# Reshaping a nanobody against ribosomal protein L7ae

A phenylalanine ring lay on one of the target's helices, with an asparagine beside it and a leucine, an arginine and an alanine on another helical stretch nearby. This was the site for a nanobody designed against 50S ribosomal protein L7ae from unclassified Eubacteriales. Every structure and outcome below was predicted by computer, and none was tested at the bench.

Target sequence: MNKALGMIGLAKRAGKITSGEFLCEKTIKNGQSHLIIIAADISENAKKAILNACSNYGVEYIEFSSSAELGKAIGADSRMVISVNDENFKNAILSKIERIDE

Starting nanobody: EVQLVESGGGTVQPGGSLRLSCEVSGTIFSIYLLGWDRQAPGKQRELVATINSDGRTTYADSVKGRFAISRDKDKNTVYLEMNNLKPEDTAVYYCDVLFTYPGSSELIESWGQGTQVTVSS

A model of the two together, with the target as the first chain:
Amino acid sequence: MNKALGMIGLAKRAGKITSGEFLCEKTIKNGQSHLIIIAADISENAKKAILNACSNYGVEYIEFSSSAELGKAIGADSRMVISVNDENFKNAILSKIERIDE
Amino acid sequence: EVQLVESGGGTVQPGGSLRLSCEVSGTIFSIYLLGWDRQAPGKQRELVATINSDGRTTYADSVKGRFAISRDKDKNTVYLEMNNLKPEDTAVYYCDVLFTYPGSSELIESWGQGTQVTVSS
Repeated sequence: MNKALGMIGLAKRAGKITSGEFLCEKTIKNGQSHLIIIAADISENAKKAILNACSNYGVEYIEFSSSAELGKAIGADSRMVISVNDENFKNAILSKIERIDE
Repeated sequence: EVQLVESGGGTVQPGGSLRLSCEVSGTIFSIYLLGWDRQAPGKQRELVATINSDGRTTYADSVKGRFAISRDKDKNTVYLEMNNLKPEDTAVYYCDVLFTYPGSSELIESWGQGTQVTVSS
């Protein structure tokens, strides 16, 4: 079981996740987004659009997992882009991906 | 230190009801999520129900319509009302909390010791 995907699911249940390209761009521009997670299987055009928004508004992003796994983690079919809208959840998710200690 | 103490478990017949309680004590700055997990023998621990700080709830598909999670806003107490219980609901039920301590941004997840629920004829 991937612990980072589990934390993303908890973030969704806590009301701190937005998903989908349009809504995620909105959270980037509104200052609500603390982290953008991009599925590794995102199309190049969609990736370019979301990365440009992240760059223009200073929002951190990572490429992680697949659209199928990200969708499943938040109770949806597939999702190419999700926005983490809380700094504490951002840090918890990144910790699970990076493995701080052993 | 944060402590969670579950109570209300027991043995009931199929179709019966139980109400689980969990008292959360200790120094807490912010609670993000309260919930119940369960683990049956030989199975993986599964999420049963959650309630977030806005009062929104989620349920596992297997319990939707039969279980209800609630929180006492005067206390740090969370409840699970379990109705129309089935043998497959037999498990140890754990209360869990996702929270931060004062002065820290680190999200901590803590569980209680668990309470046994047995549904048998």

Numbering runs sequentially along each chain, with no antibody scheme applied. In the starting model, the binder's Tyr32 in CDR1, with Leu98 and Leu107 in CDR3, surrounded that ring, the target's Phe89. The binder's Leu33, Leu47 and Asn52 covered the target's Arg13 and Ala14. A script chose swaps in the binder, and each variant was made from and compared with the incumbent, the best design so far.

## L107Q

The sequence containing L107Q was predicted to bind far more loosely. Leu107 had rested against the target's Asn88, Phe89 and Ala92, but with glutamine there was no reliable model of the complex. A polar amide probably made a poor partner for the ring and the methyl group.

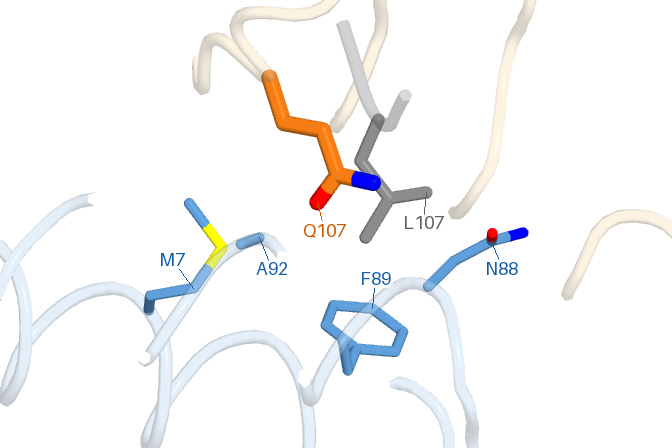
L107Q by the target's Asn88, Phe89 and Ala92, with the old side chain gray, the new one orange and target residues blue. In every panel, a dashed line is a polar contact in that particular model; only those that persist from model to model count as bonds in the text.

## Y32W and N52M

With Y32W and N52M, predicted binding went down sharply. Tyr32 had hydrogen-bonded to the target's Asp86 and Asn88, and Asn52 to the backbone of its Ala14. Both swaps traded a polar tip for a larger, greasier side chain, and no convincing bound arrangement emerged. Either or both could have been responsible.

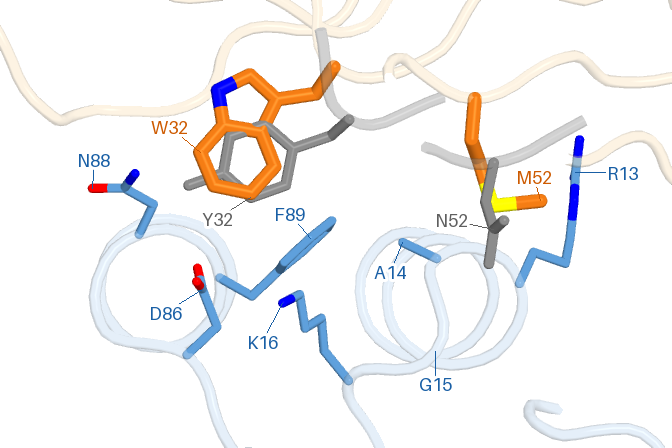
Y32W and N52M near the target's Ala14, Asp86, Asn88 and Phe89.

## E109Q

In terms of predicted binding, E109Q was an improvement, and this variant became the incumbent. Glutamate and glutamine alike only grazed the target's Leu10, so the contacts did not explain the gain. Removing a charge near a hydrophobic side chain may have helped.

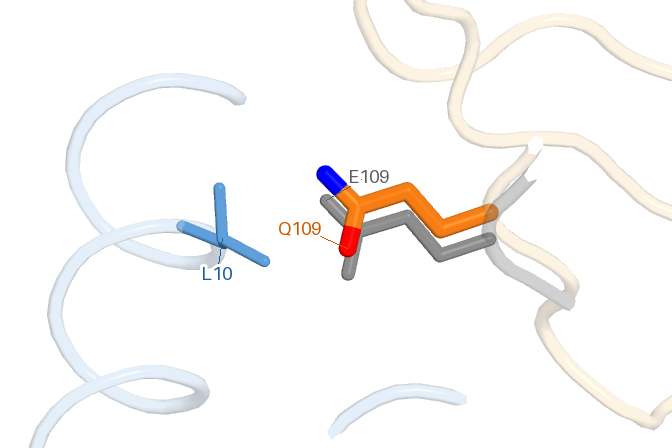
E109Q beside the target's Leu10.

## R56G and L98E

With R56G and L98E, the modelled association seemed to deteriorate badly, and the incumbent stayed. Arg56 in CDR2 had no lasting contact with the target, whereas Leu98 had leaned on its Phe89. The variant could not be placed with confidence. Burying a carboxylate against a ring was a plausible cause, though the glycine could also have unsettled CDR2.

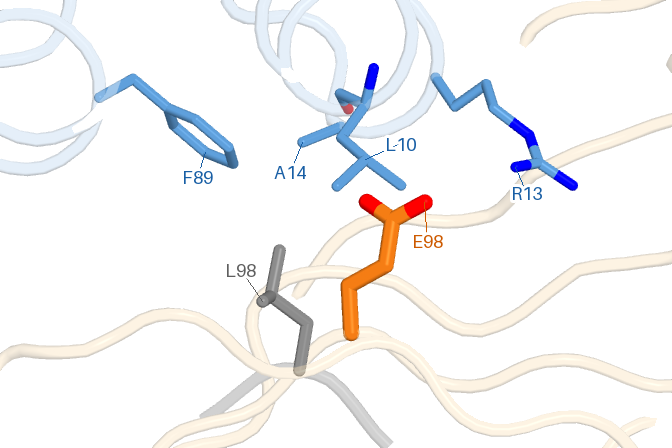
L98E among the target's Leu10, Arg13, Ala14 and Phe89.

## L107W

With L107W, the binder was expected to hold the target far less avidly. Leucine had fitted against the target's Asn88 and Phe89, while tryptophan yielded no trustworthy complex. Being hydrophobic was apparently not enough here, and the indole was probably too large.

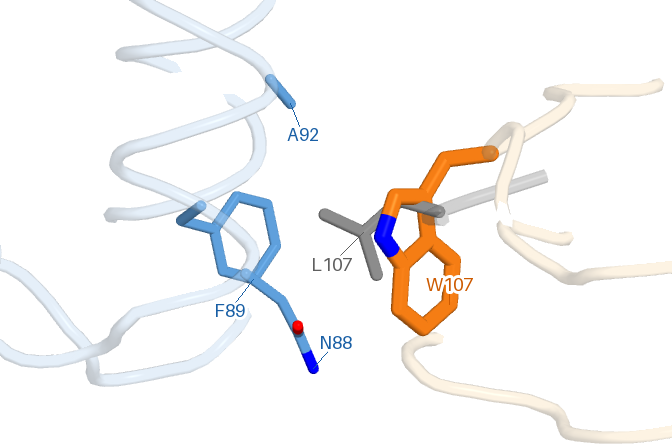
L107W next to the target's Asn88, Phe89 and Ala92.

## L107V

The sequence containing L107V was predicted to bind more tightly and became the incumbent. Valine kept leucine's contacts with the target's Asn88 and Phe89 and added a hydrogen bond between its own backbone and that of Asn88. Elsewhere, the binder's Leu98 reached the target's Leu10, Thr100 met Asn88, and Ser105 gained a backbone hydrogen bond to Asn91.

A shorter nonpolar side chain may have let CDR3 settle closer to the helix, which would also fit the losses with the longer glutamine and tryptophan.

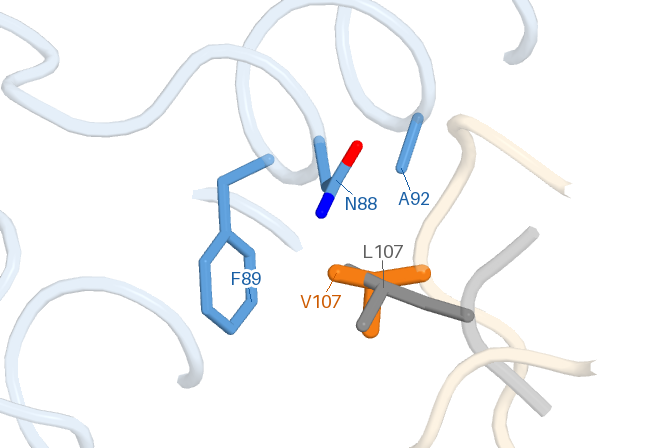
L107V alongside the target's Asn88, Phe89 and Ala92.

## Y32L

Predicted binding fell steeply with Y32L. In the incumbent, Tyr32 touched the target's Lys16, Asp86 and Phe89 and hydrogen-bonded to its Asn88. Leucine, with neither ring nor hydroxyl, kept only Phe89. The binder's Thr100, Ser105 and Glu106 also lost contacts along the helix, suggesting that the tyrosine helped to position CDR3.

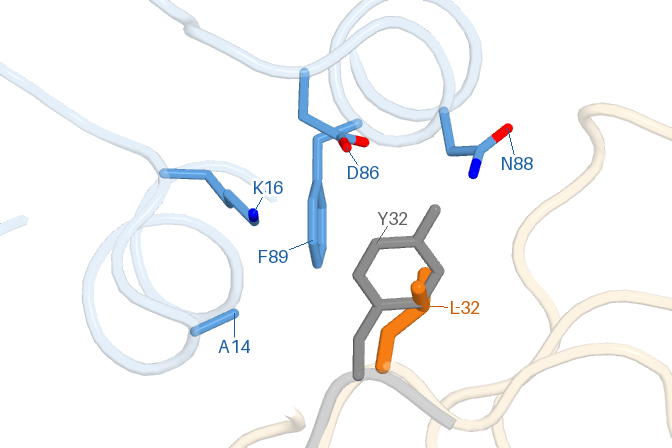
Y32L near the target's Lys16, Asp86, Asn88 and Phe89.

## N52Q

In terms of computed binding, N52Q was a long step backward. Asn52 had sat against the target's Ala14, and glutamine left the binder without a dependable placement. The amide was preserved and only one methylene added, so this position probably had little tolerance for extra length.

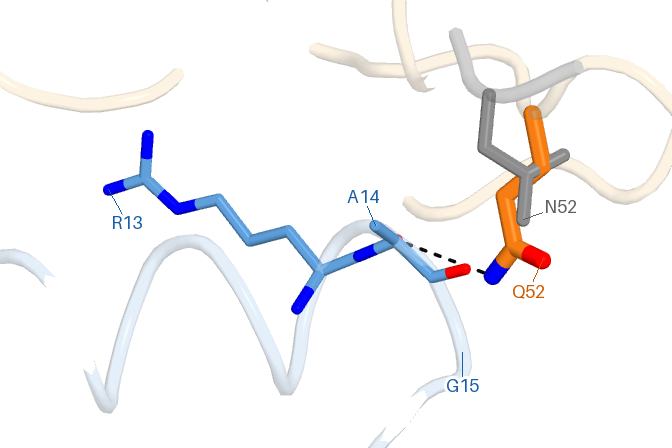
N52Q facing the target's Arg13, Ala14 and Gly15.

## E106D

With E106D, the predicted association seemed to deteriorate. Glu106 had lain along the target's Asn91 and Ala92, but aspartate made no persistent contact. The binder's Val107 picked up Ala92, while Leu33, Thr100 and Ser105 each lost an interaction. Since the charge was unchanged, the likelier problem was less nonpolar stem to lay against the helix.

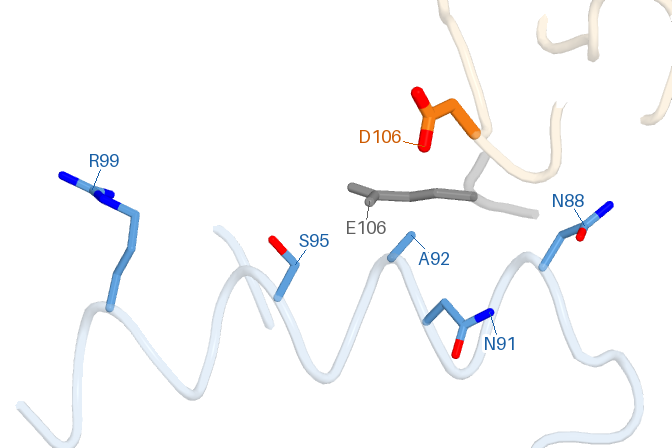
E106D by the target's Asn88, Asn91 and Ala92.

## L33A and L98F

With L33A and L98F, the model had the binder holding on far less avidly. Leu33 had covered the target's Arg13 and Ala14, and Leu98 its Leu10 and Phe89. No credible complex formed to show what replaced those contacts. Alanine may have left a gap, phenylalanine may have crowded the site, or both.

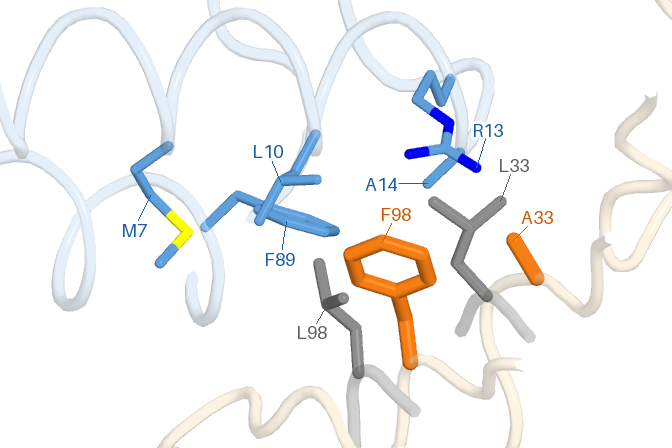
L33A and L98F around the target's Leu10, Arg13, Ala14 and Phe89.

## L33F and S105A

The sequence containing L33F and S105A was predicted to bind more loosely. Phe33 kept the target's Arg13 and Ala14 and added Leu10. That arginine also gained salt bridges with the binder's Asp37 and Asp96 and a hydrogen bond with its Thr50.

However, Ala105 merely brushed the target's Asn88, whereas serine had hydrogen-bonded to Asn91, and the binder's Thr100 and Glu106 came off the helix. The gains around Arg13 apparently did not cover these losses, although neither swap was tested alone.

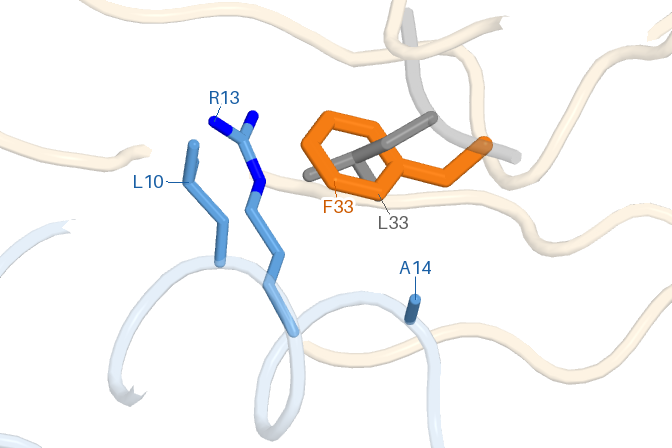
L33F against the target's Leu10, Arg13 and Ala14.

## Y32M

Y32M sent predicted binding down a long way. Methionine touched the target's Asn88 and Phe89 but gave up tyrosine's hydrogen bond and its reach to Lys16 and Asp86. The binder's Ser105 and Glu106 lost contacts too, although Val107 gained the target's Ala92. A flexible thioether seemed a poor substitute for a rigid ring with a polar tip.

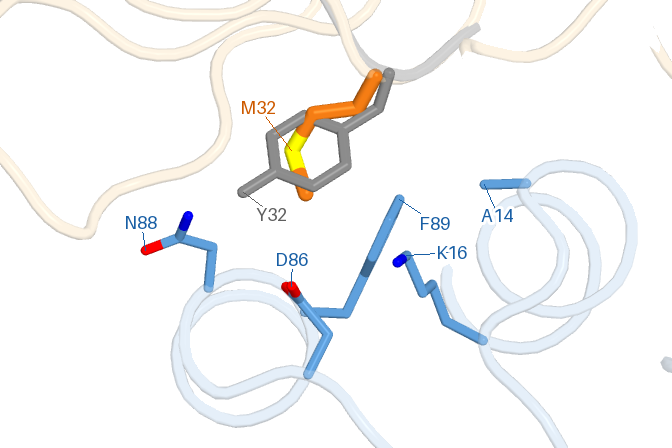
Y32M amid the target's Lys16, Asp86, Asn88 and Phe89.

## Y32F

In terms of predicted binding, Y32F was a step backward. Phenylalanine lay against the target's Asn88 and Phe89, but the hydrogen bond and the contacts with Lys16 and Asp86 disappeared. The binder's Leu33, Thr100 and Ser105 lost interactions, while Val107 again found the target's Ala92.

This swap removed only the hydroxyl and cost less than leucine or methionine had, suggesting that ring and hydroxyl each contributed.

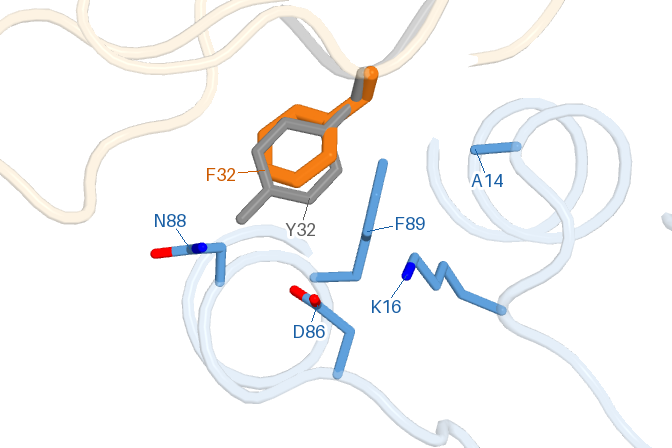
Y32F with the target's Lys16, Asp86, Asn88 and Phe89.

## E106V

With E106V, the modelled association seemed to hold, and the incumbent kept its place. Valine covered the target's Asn91 and Ala92 as glutamate had, though the binder's Tyr32 eased away from the target's Asp86. The negative charge therefore looked dispensable when a nonpolar surface met the helix.

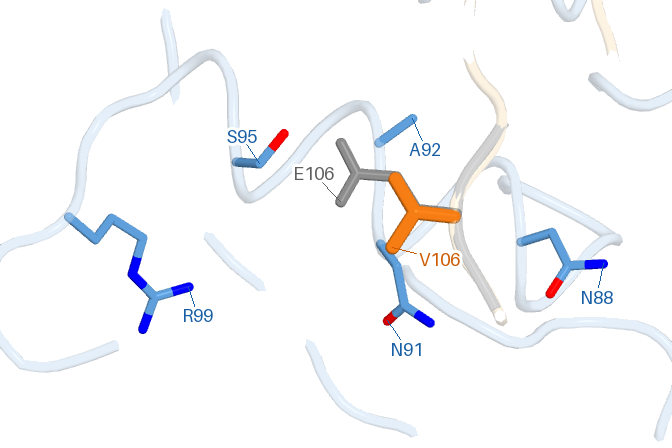
E106V over the target's Asn91 and Ala92.

## L33V and L98G

With L33V and L98G, the binder was expected to bind more avidly, and both swaps entered the incumbent. Val33 retained the target's Arg13 and Ala14 and added Leu10. Gly98 gave up leucine's contact with Phe89 and only skimmed Leu10. Meanwhile, the binder's Thr50 settled against the target's Arg13, and Gln109 against Leu10.

Removing bulk may have let the surfaces approach more closely, consistent with the losses in variants carrying phenylalanine at either position. Neither swap could be credited alone.

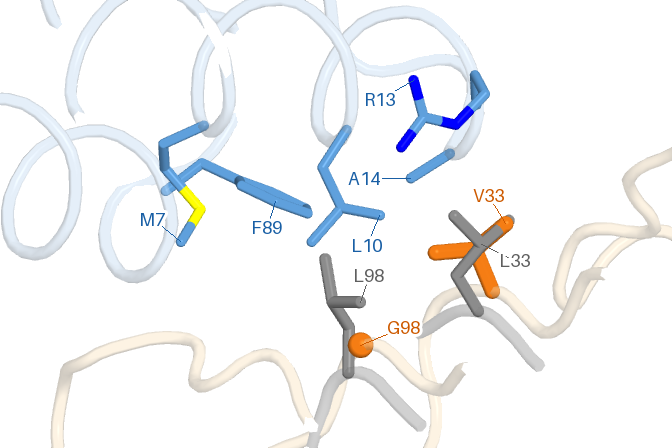
L33V and L98G near the target's Leu10, Arg13, Ala14 and Phe89.

## F29S

The sequence containing F29S was predicted to bind about as tightly and was not carried forward. Neither side chain at this CDR1 position stayed in touch with the target, which probably explained the indifference. The binder's Tyr32 lost a hydrogen bond to the target's Asp86 without evident cost.

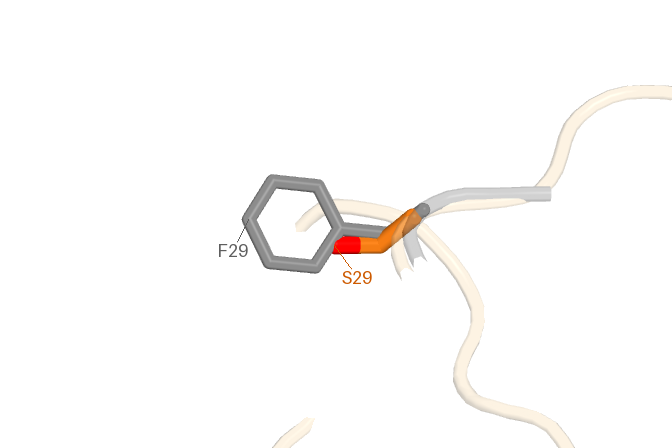
F29S, with no target residue close enough to be drawn.

## E106H

Predicted binding went down with E106H, leaving the incumbent in place. Histidine kept glutamate's contacts with the target's Asn91 and Ala92 and added a hydrogen bond to the Asn91 backbone, so the contacts did not account for the loss.

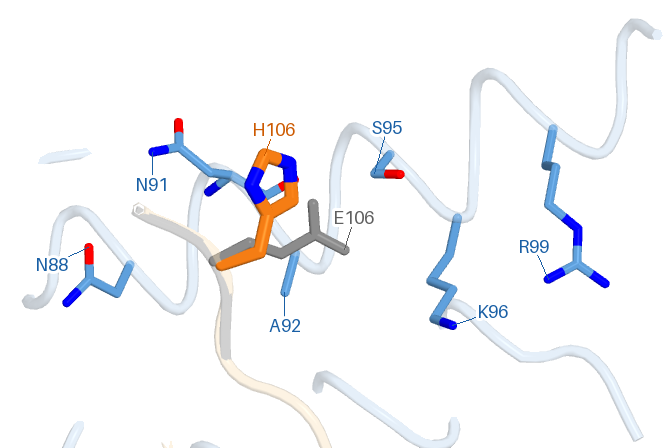
E106H near the target's Asn91, Ala92, Lys96 and Arg99.

## What this target wanted

The best design carried L33V, L98G, L107V and E109Q. Its predicted binding was far better than the starting nanobody's, though confidence in the modelled interface was only moderate.

Final nanobody: EVQLVESGGGTVQPGGSLRLSCEVSGTIFSIYVLGWDRQAPGKQRELVATINSDGRTTYADSVKGRFAISRDKDKNTVYLEMNNLKPEDTAVYYCDVGFTYPGSSEVIQSWGQGTQVTVSS

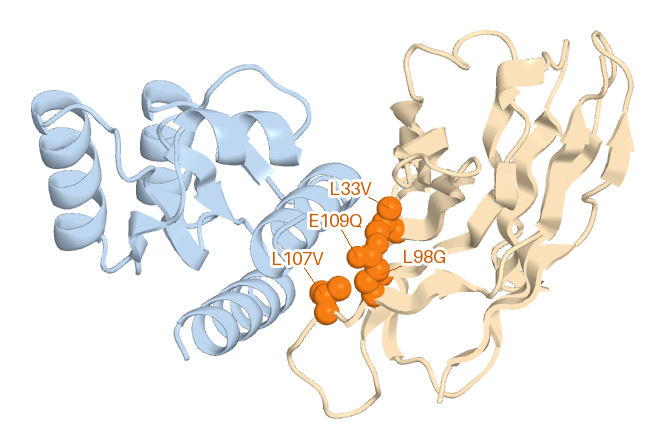
The final complex, with the target pale blue, the binder pale orange and side chains that differ from the start as orange spheres.

The predictions favored tyrosine at binder position 32, with its ring against the target's Phe89 and its hydroxyl available to Asp86 and Asn88. They favored a compact hydrophobe at 107, where valine's backbone bonded to the target's Asn88. Next to it, the binder's Ser105 hydrogen-bonded to the target's Asn91, and glutamate or valine at 106 covered Asn91 and Ala92.

Across the target's Leu10, Arg13 and Ala14, the models preferred the binder's Val33 paired with Gly98, a neutral Gln109, and a short Asn52 bonded to the Ala14 backbone, with Leu47 and Thr50 supporting Arg13.

The predictions argued against replacing the binder's Tyr32, lengthening Asn52, putting a long polar or bulky side chain at 107, or using aspartate or histidine at 106. Charge or a ring at 98 was also suspect, though only tested in pairs. Overall, they favored small, closely fitting side chains around one well-placed tyrosine.